A binder for this site on a helix-turn-helix transcriptional regulator from the Terrabacteria group has to cover aromatic and aliphatic side chains while satisfying the acidic residues and exposed loop backbone beside them. The binder here is a nanobody. Its complexes are modeled, and every effect on binding is a computed estimate that no experiment has tested.

Target sequence: MKTRIRELRRFYGYNQTELARSIGKTMQAVSKYELDQVEPNIATLIKMANLFNVTIDYLVKRSDYINVNSTK

Starting nanobody: QVQLVESGGGLVQPGGSLRLSCAASGFTFSNFMMTWVRQAPGKGPEWIADIINGFPRYRDDSTKGRFTISRDNAKNTLYLQMTSLKPEDTALYYCTAKSPGYILREEPLEYRGPGTQVTVSS

The predicted pose of the binder on its target:
């Protein structure tokens, strides 16, 4: 599954440890998500979407819209 | 159009407190990472703290111990509560707003306010 996790993390200036802390995971788990070695479960995707204030669809490259209010 | 307007600066004695505000308009405030940056005369800009949604991040433990970043999305306002102020905190404090954009192929959105002066002196 392709994601925007690395792009969003780097855009906001988070290192992998900071992202991991924010979503209750290890840095190693975040690294594996970014390398497409492990798929985040739905609960983890929700936490990342809330942290970055984006839709899950945007986070998993299903949509080009960053969040539901961006079209207006 | 887009505006960021800081307020709450001024002259304060060492050990004092100030609450800075950054009022935003012209964009969807809740979608942006908000950041406080300061710049003293003759020095480069210094990042202090940022906040995405409800998740603050501070430059270091000393900053976290004296400064608190917060935001009120209903009022489109970013805050910096500063306590135990020292002369070395004297600087122009300004807010920035940052978003990766609203749709694919948009350039990232970055905005900066003109700043509010904080002077800590006896």
């Amino acid at each position: 599954m392709k994601t925007r996790i690395r792009e969003l993390r780097r855009f906001y200036g988070y290192n992998q440890t900071e992202l991991a802390r924010s979503i209750g995971k290890t840095m190693q788990a975040v690294s594996k998500y970014e390398l497409d070695q492990v798929e985040p479960n739905i609960a983890t995707l929700i936490k990342m979407a809330n942290l970055f204030n984006v839709t899950i669809d945007y986070l998993v490259k299903r949509s080009d819209y960053i969040n539901v209010n961006s079209t207006k | 159009q887009v505006q960021l307007v800081e307020s709450g600066g001024g002259l304060v004695q060492p050990g004092g407190s100030l609450r800075l505000s950054c009022a935003a308009s012209g964009f969807t405030f809740s979608n942006f990472m908000m950041t406080w940056v300061r710049q003293a005369p003759g020095k480069g800009p210094e990042w202090i703290a940022d906040i995405i949604n409800g998740f603050p991040r501070y430059r270091d433990d000393s900053t976290k111990g004296r400064f608190t970043i917060s935001r009120d999305n209903a009022k489109n306002t970013l805050y910096l509560q500063m306590t135990s102020l020292k002369p070395e905190d004297t600087a122009l404090y300004y807010c920035t707003a940052k978003s990766p954009g609203y749709i694919l192929r948009e350039e990232p959105l970055e905005y900066r306010g003109p700043g509010t002066q904080v002077t800590v002196s006896s």

Numbering is sequential along each chain and follows no antibody scheme. Mutations are always in the binder, and each trial is compared with the parent, the best design so far.

Trial 1 makes S30->D/Y102->A/I103->V. The backbone of S30 in CDR1 hydrogen-bonds to target N53. In CDR3, Y102 pairs backbones with target I66 and touches target S70, while I103 rests against target Y65. The variant ranks worse. It has no reliable pose, and the three effects cannot be separated.

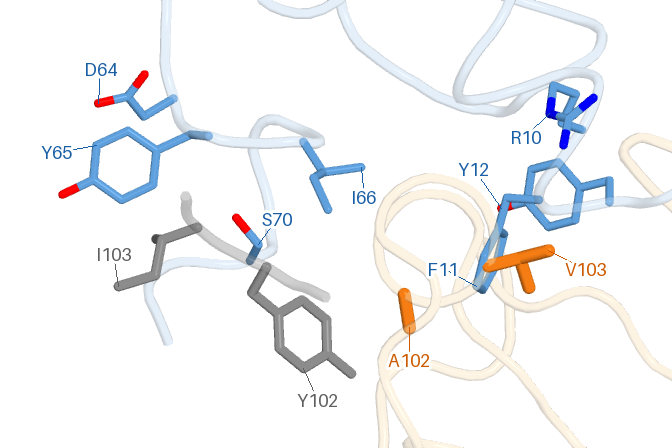
Y102->A/I103->V is overlaid on the parent's pose near target Y65, I66 and S70, with old side chains gray, new ones orange and target residues blue. Only one of the repeated predictions is pictured each time, with dashes for its possible hydrogen bonds; some don't hold up in repeat predictions, and the text doesn't count them.

Trial 2 combines M33->T/N53->S/R57->N. M33 in CDR1 touches target Y12, and binder N53 in CDR2 hydrogen-bonds to the backbone of target N50. R57, also in CDR2, bonds to the backbone of target Y12 and G13, lies against Y14 and forms a salt bridge with E18. Weaker binding is predicted. The pose is uncertain, but the shorter side chains plausibly fall short of these partners.

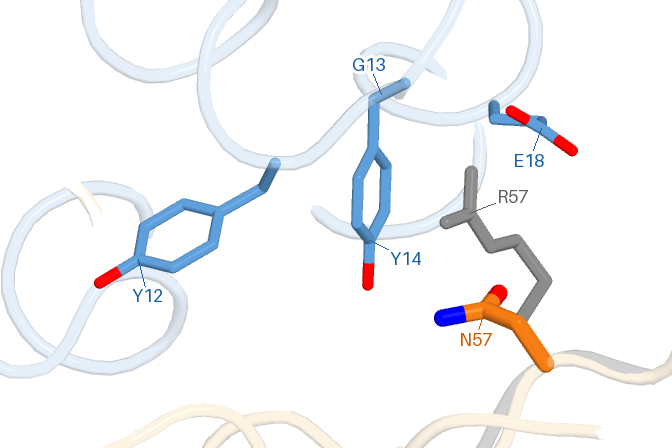
R57->N is overlaid on the parent's pose beside target Y12, G13, Y14 and E18.

Trial 3, I103->G, removes the side chain that meets target Y65. This is predicted to destabilize the complex. No dependable pose emerges, though lost hydrophobic contact or a looser CDR3 could be responsible in this parent.

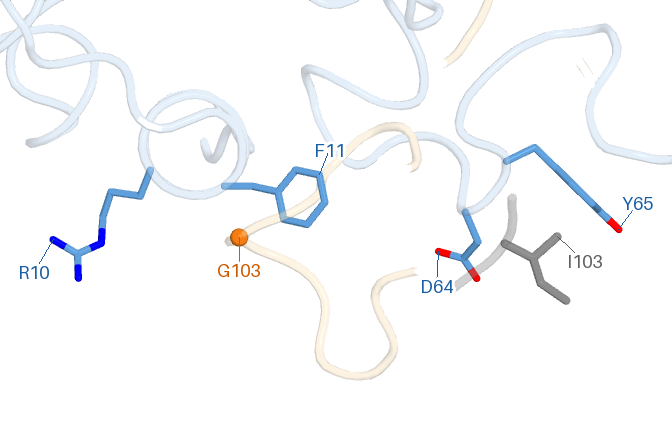
I103->G appears on the parent's pose near target D64 and Y65.

Trial 4 makes I52->N/Y102->P/I103->G. I52 in CDR2 sits among target Y12, Y14 and F52, and the CDR3 pair meets target Y65, I66 and S70. The variant ranks better and becomes the parent. N52 contacts target Y12 and L51 and hydrogen-bonds to the L51 backbone and target N53. P102 keeps the backbone bond to target I66, while G103 only grazes target D64 and Y65. Binder N53 and F55 gain contact with target N50 and S22, respectively, and P100 loses target Y12. Since glycine alone ranks worse, the new hydrogen bonds or a proline-stiffened loop may compensate for it, but neither is isolated.

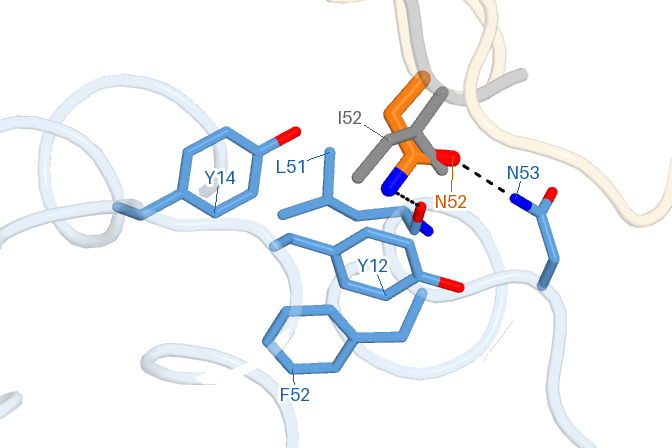
I52->N is shown among target Y12, Y14, L51, F52 and N53.

Trial 5, F55->Q, replaces a CDR2 ring lying against target S22 and L51. The variant is predicted to bind more weakly. Its contacts are uncertain, but a polar amide probably covers the leucine less well.

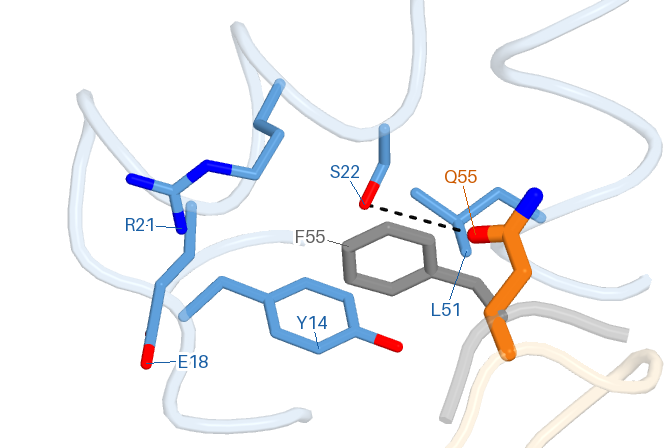
F55->Q is shown beside target Y14, S22 and L51.

Trial 6 introduces N52->S/K98->A/P108->R. N52 contacts target Y12, L51 and N53. In CDR3, K98 and P108 both lie against target F11, and K98 also hydrogen-bonds to its backbone. The result ranks far worse, with no reliable pose. Disrupted packing around F11 is a plausible cause, although the serine may contribute.

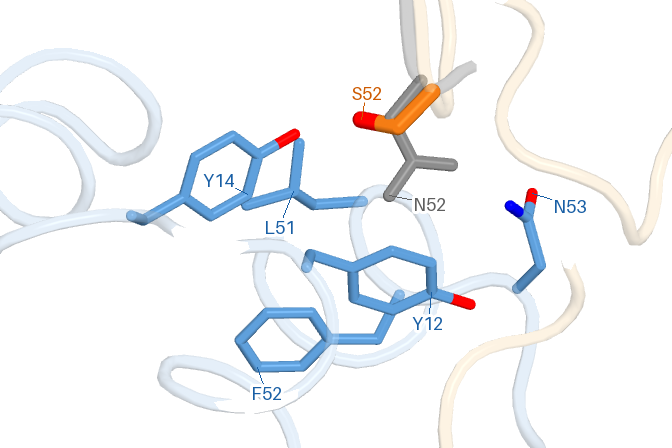
N52->S is overlaid on the parent's pose near target Y12, L51 and N53.

Trial 7, N52->F, exchanges the amide that bonds to target L51 and N53 for an aromatic ring. A less stable complex is predicted. The ring cannot be placed with confidence and may be too bulky for the space between target Y12 and L51.

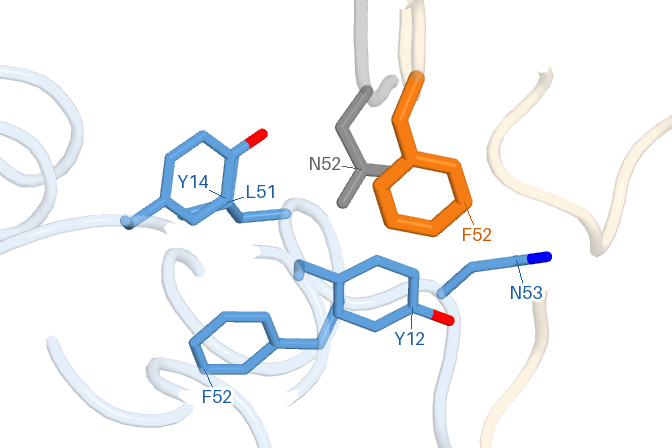
N52->F is shown with target Y12, Y14 and L51.

Trial 8 makes N53->Q/R57->T/K98->I. All three original residues hydrogen-bond to target backbone, at N50, at Y12 and G13, and at F11, respectively, and R57 also pairs with target E18. Predicted binding is far weaker. No pose is dependable, but threonine and isoleucine lack the reach and charge that probably support these interactions.

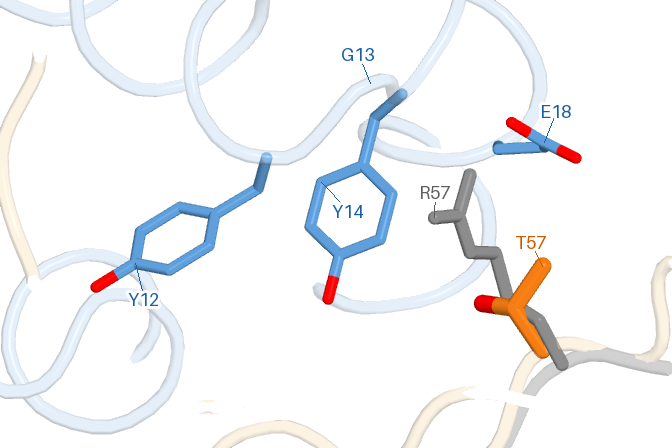
R57->T appears on the parent's pose beside target Y12, G13, Y14 and E18.

Trial 9, E106->R, reverses the charge of a CDR3 residue with no persistent target contact. It ranks about the same, so the parent stays. The arginine likewise finds no steady partner, which may explain the tolerance. Elsewhere, P100 regains contact with target Y12, and L104 loses its backbone bond to target D64.

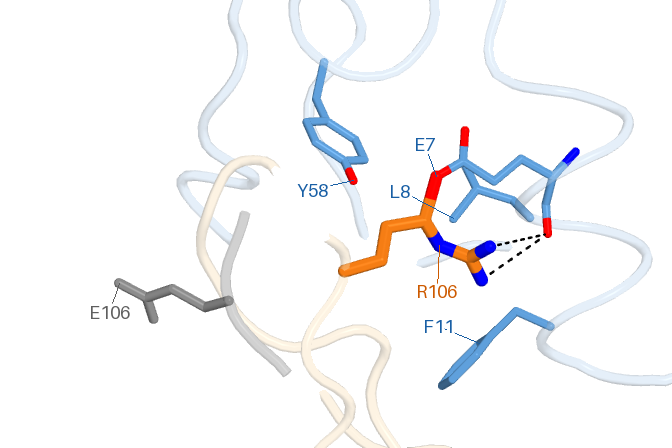
E106->R is shown near target E7, F11 and Y58, with the parent overlaid on the variant's pose.

Trial 10 combines N31->M/R57->H/P102->W. N31 in CDR1 brushes target N53, R57 engages target Y12 through Y14 and E18, and P102 pairs backbones with target I66. The set is predicted to destabilize the complex greatly, and its pose is unresolved. Histidine, shorter and mostly neutral, is probably a poor substitute for arginine, though its share of the loss is unknown.

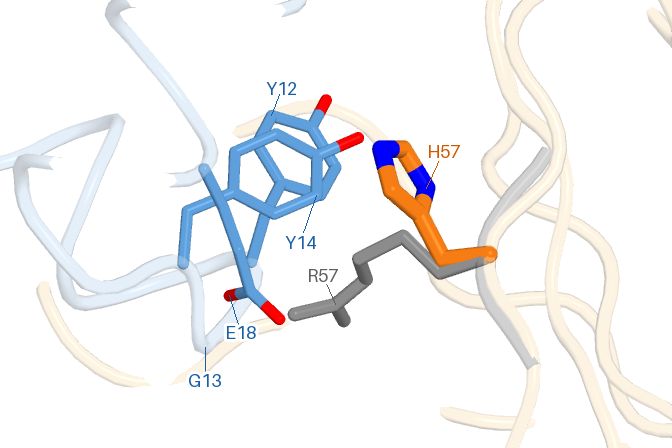
R57->H is overlaid on the parent's pose near target Y12, Y14 and E18.

Trial 11 makes N52->V/R57->G/P100->V. Alongside the CDR2 contacts around target Y12, E18 and L51, it alters a CDR3 proline nestled against target L8, F11 and I66. The variant ranks far worse and cannot be placed reliably. Losing the side-chain hydrogen bonds at 52 and 57 may add to a change in CDR3 shape.

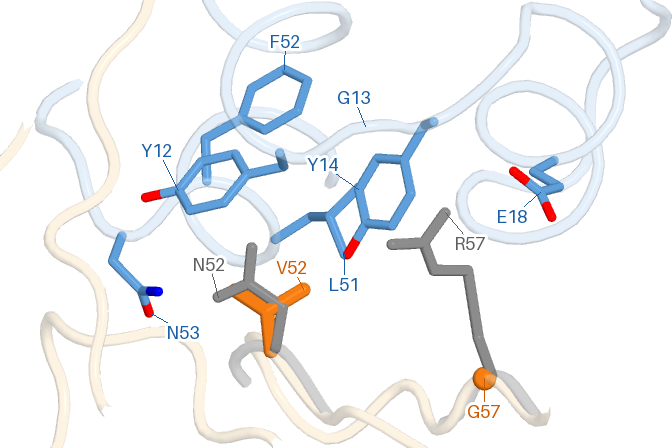
N52->V/R57->G appears on the parent's pose among target Y12, Y14, E18 and L51.

Trial 12, L104->Y, changes a CDR3 residue that touches target D64 and shares a backbone hydrogen bond with it. Much weaker binding is predicted. There is no trustworthy pose, but the larger ring might push the paired backbones apart.

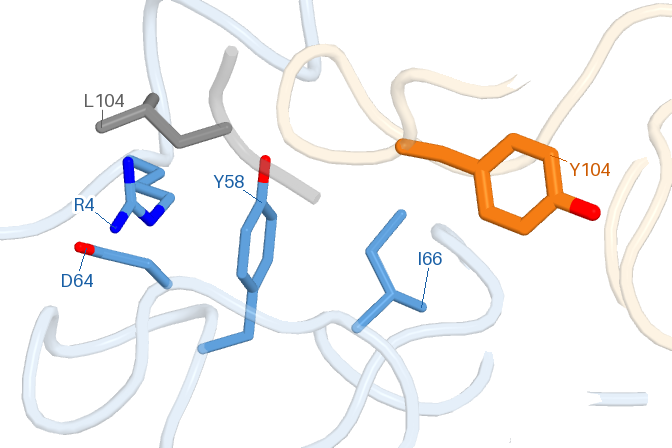
L104->Y is overlaid on the parent's pose near target R4, Y58, D64 and I66.

Trial 13, F32->Q, alters a CDR1 residue in only marginal contact with target N53. It ranks far worse and leaves the pose uncertain. The contacts do not explain this, although the ring may support the nanobody's own loop structure.

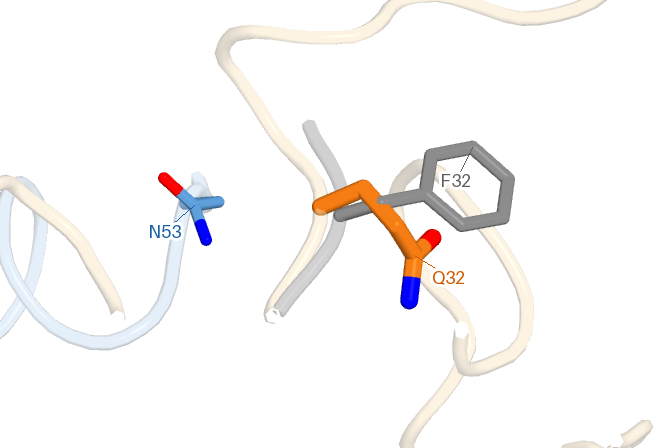
F32->Q appears on the parent's pose beside target N53.

Trial 14 tests P102->W alone, at the backbone bond to target I66. The mutation is predicted to destabilize the complex. Its new contacts are unresolved, but proline's rigidity may be useful next to the flexible G103.

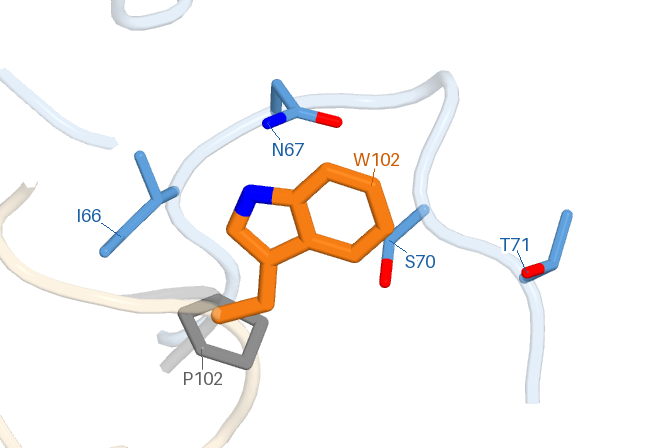
P102->W is shown with target I66, N67 and S70.

Trial 15, R57->F, replaces the arginine that lies on target Y14, bonds to the neighboring backbone and pairs with target E18. This variant ranks worse, without a dependable pose. A phenyl ring could still cover a tyrosine, so the missing charge and hydrogen bonds are the likelier cause.

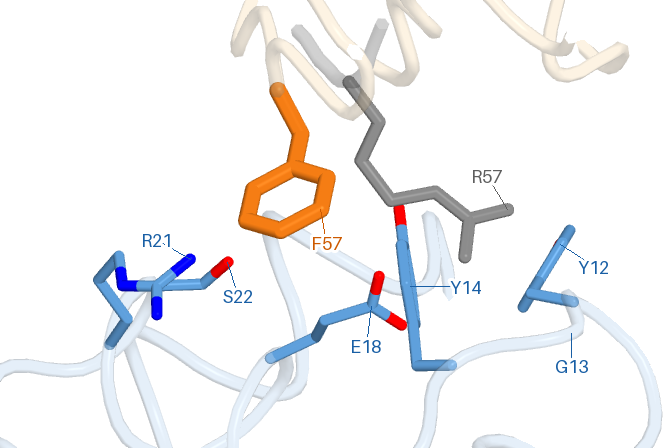
R57->F is shown beside target Y12, G13, Y14 and E18.

Trial 16 isolates P100->V, at the contact with target L8, F11 and I66. Binding is predicted to weaken, and the pose is uncertain. Because valine is also nonpolar, the loss suggests a role for proline's shape or backbone restraint.

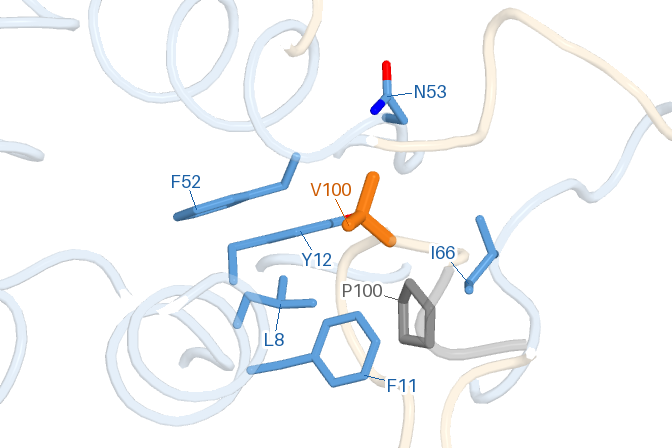
P100->V is overlaid on the parent's pose among target L8, F11, Y12 and I66.

Trial 17, N52->L, replaces the amide contacting target Y12, L51 and N53 with a similarly shaped hydrocarbon. The variant is predicted to bind more tightly and becomes the parent. L52 gives up the hydrogen bonds and settles against target Y12, Y14 and L51. F55 trades target L51 for Y14 and R21, P100 regains target Y12, and binder N53 loses its packing against target N50. Fit probably matters as well as hydrophobicity, since leucine branches where asparagine does and avoids the bulk of phenylalanine.

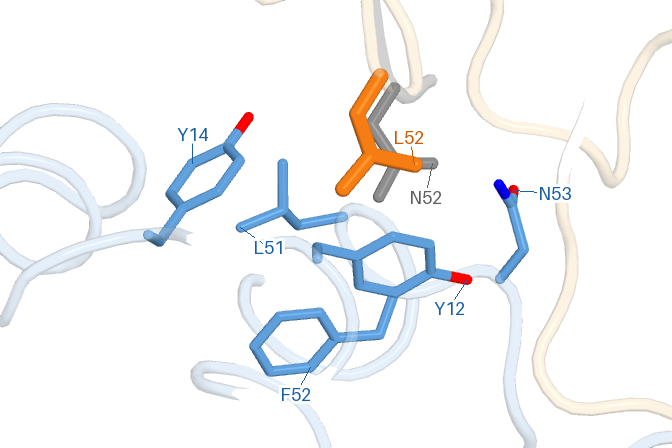
N52->L is shown among target Y12, Y14, L51 and F52.

Trial 18, N31->R, lengthens a CDR1 side chain that skims target N53 and N67. It ranks better and is carried forward. R31 makes only glancing contact with target N53, I66 and N67, and P100 loses its contact with target I66, so the contacts offer no clear explanation.

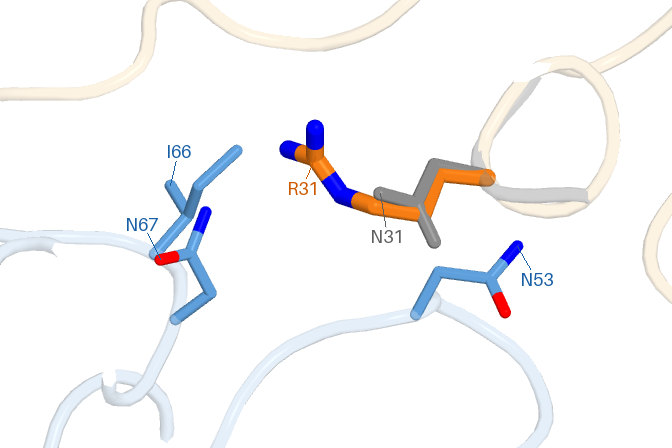
N31->R is shown near target N53, I66 and N67.

Trial 19 makes R31->N/P102->Y/E106->R. R31 lightly touches the target, P102 holds the backbone bond to target I66, and E106 has no steady partner. A large destabilization is predicted, with no reliable pose. Undoing the arginine at 31 and removing the proline beside G103 may both contribute, while E106->R alone makes little difference in an earlier parent.

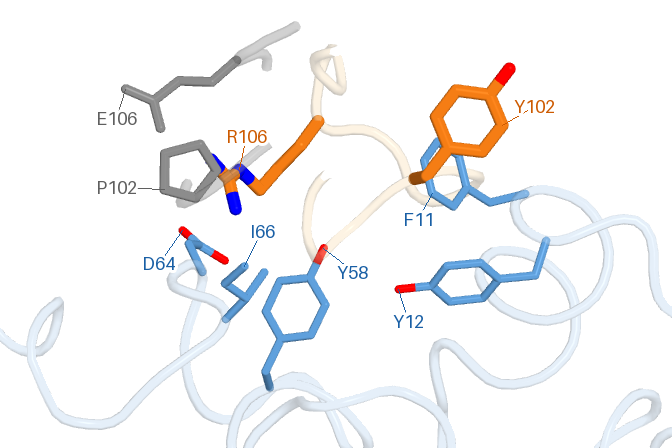
P102->Y/E106->R appears on the parent's pose near target F11, Y58, D64 and I66.

The best design is the product of trial 18, which differs from the start by N31->R/I52->L/Y102->P/I103->G. It ranks far better than the start, and its interface is predicted with moderate confidence.

Final nanobody: QVQLVESGGGLVQPGGSLRLSCAASGFTFSRFMMTWVRQAPGKGPEWIADILNGFPRYRDDSTKGRFTISRDNAKNTLYLQMTSLKPEDTALYYCTAKSPGPGLREEPLEYRGPGTQVTVSS

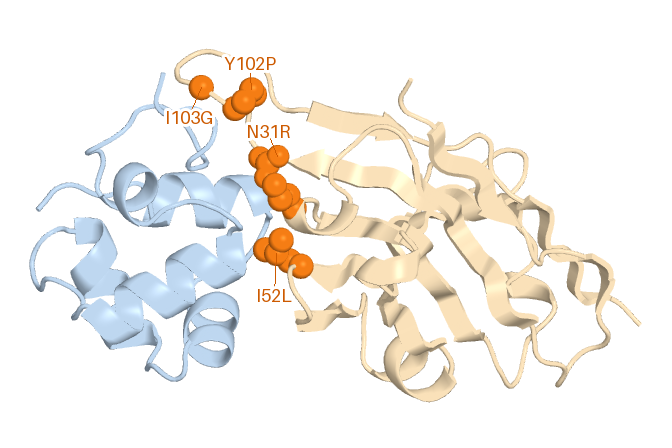
The final complex is shown with the target pale blue, the binder pale orange and the side chains that differ from the start as orange spheres.

The predictions favor a binder that covers target F11, Y12, Y14 and L51 with closely fitting nonpolar groups and hydrogen-bonds to the surrounding backbone. Leucine is preferred at binder position 52 over asparagine and phenylalanine, with M33 also on target Y12 and an aromatic ring at 55 against target S22. Position 57 calls for arginine, which combines packing, backbone hydrogen bonds and a salt bridge to target E18. K98, P100 and P108 surround target F11, and binder N53 bonds to the backbone of target N50, although of these four only P100 is tested alone.

Along the target loop from D64 to I66, the models favor backbone pairing through P102 and L104, and G103 is accepted only in the company of other mutations. Arginine at 31 and phenylalanine at 32 are preferred for reasons the contacts leave open, while the charge at 106 appears to matter little. The predictions argue against phenylalanine at 52, tryptophan at 102, tyrosine at 104, glutamine at 32 or 55, valine at 100 and every tested replacement of R57.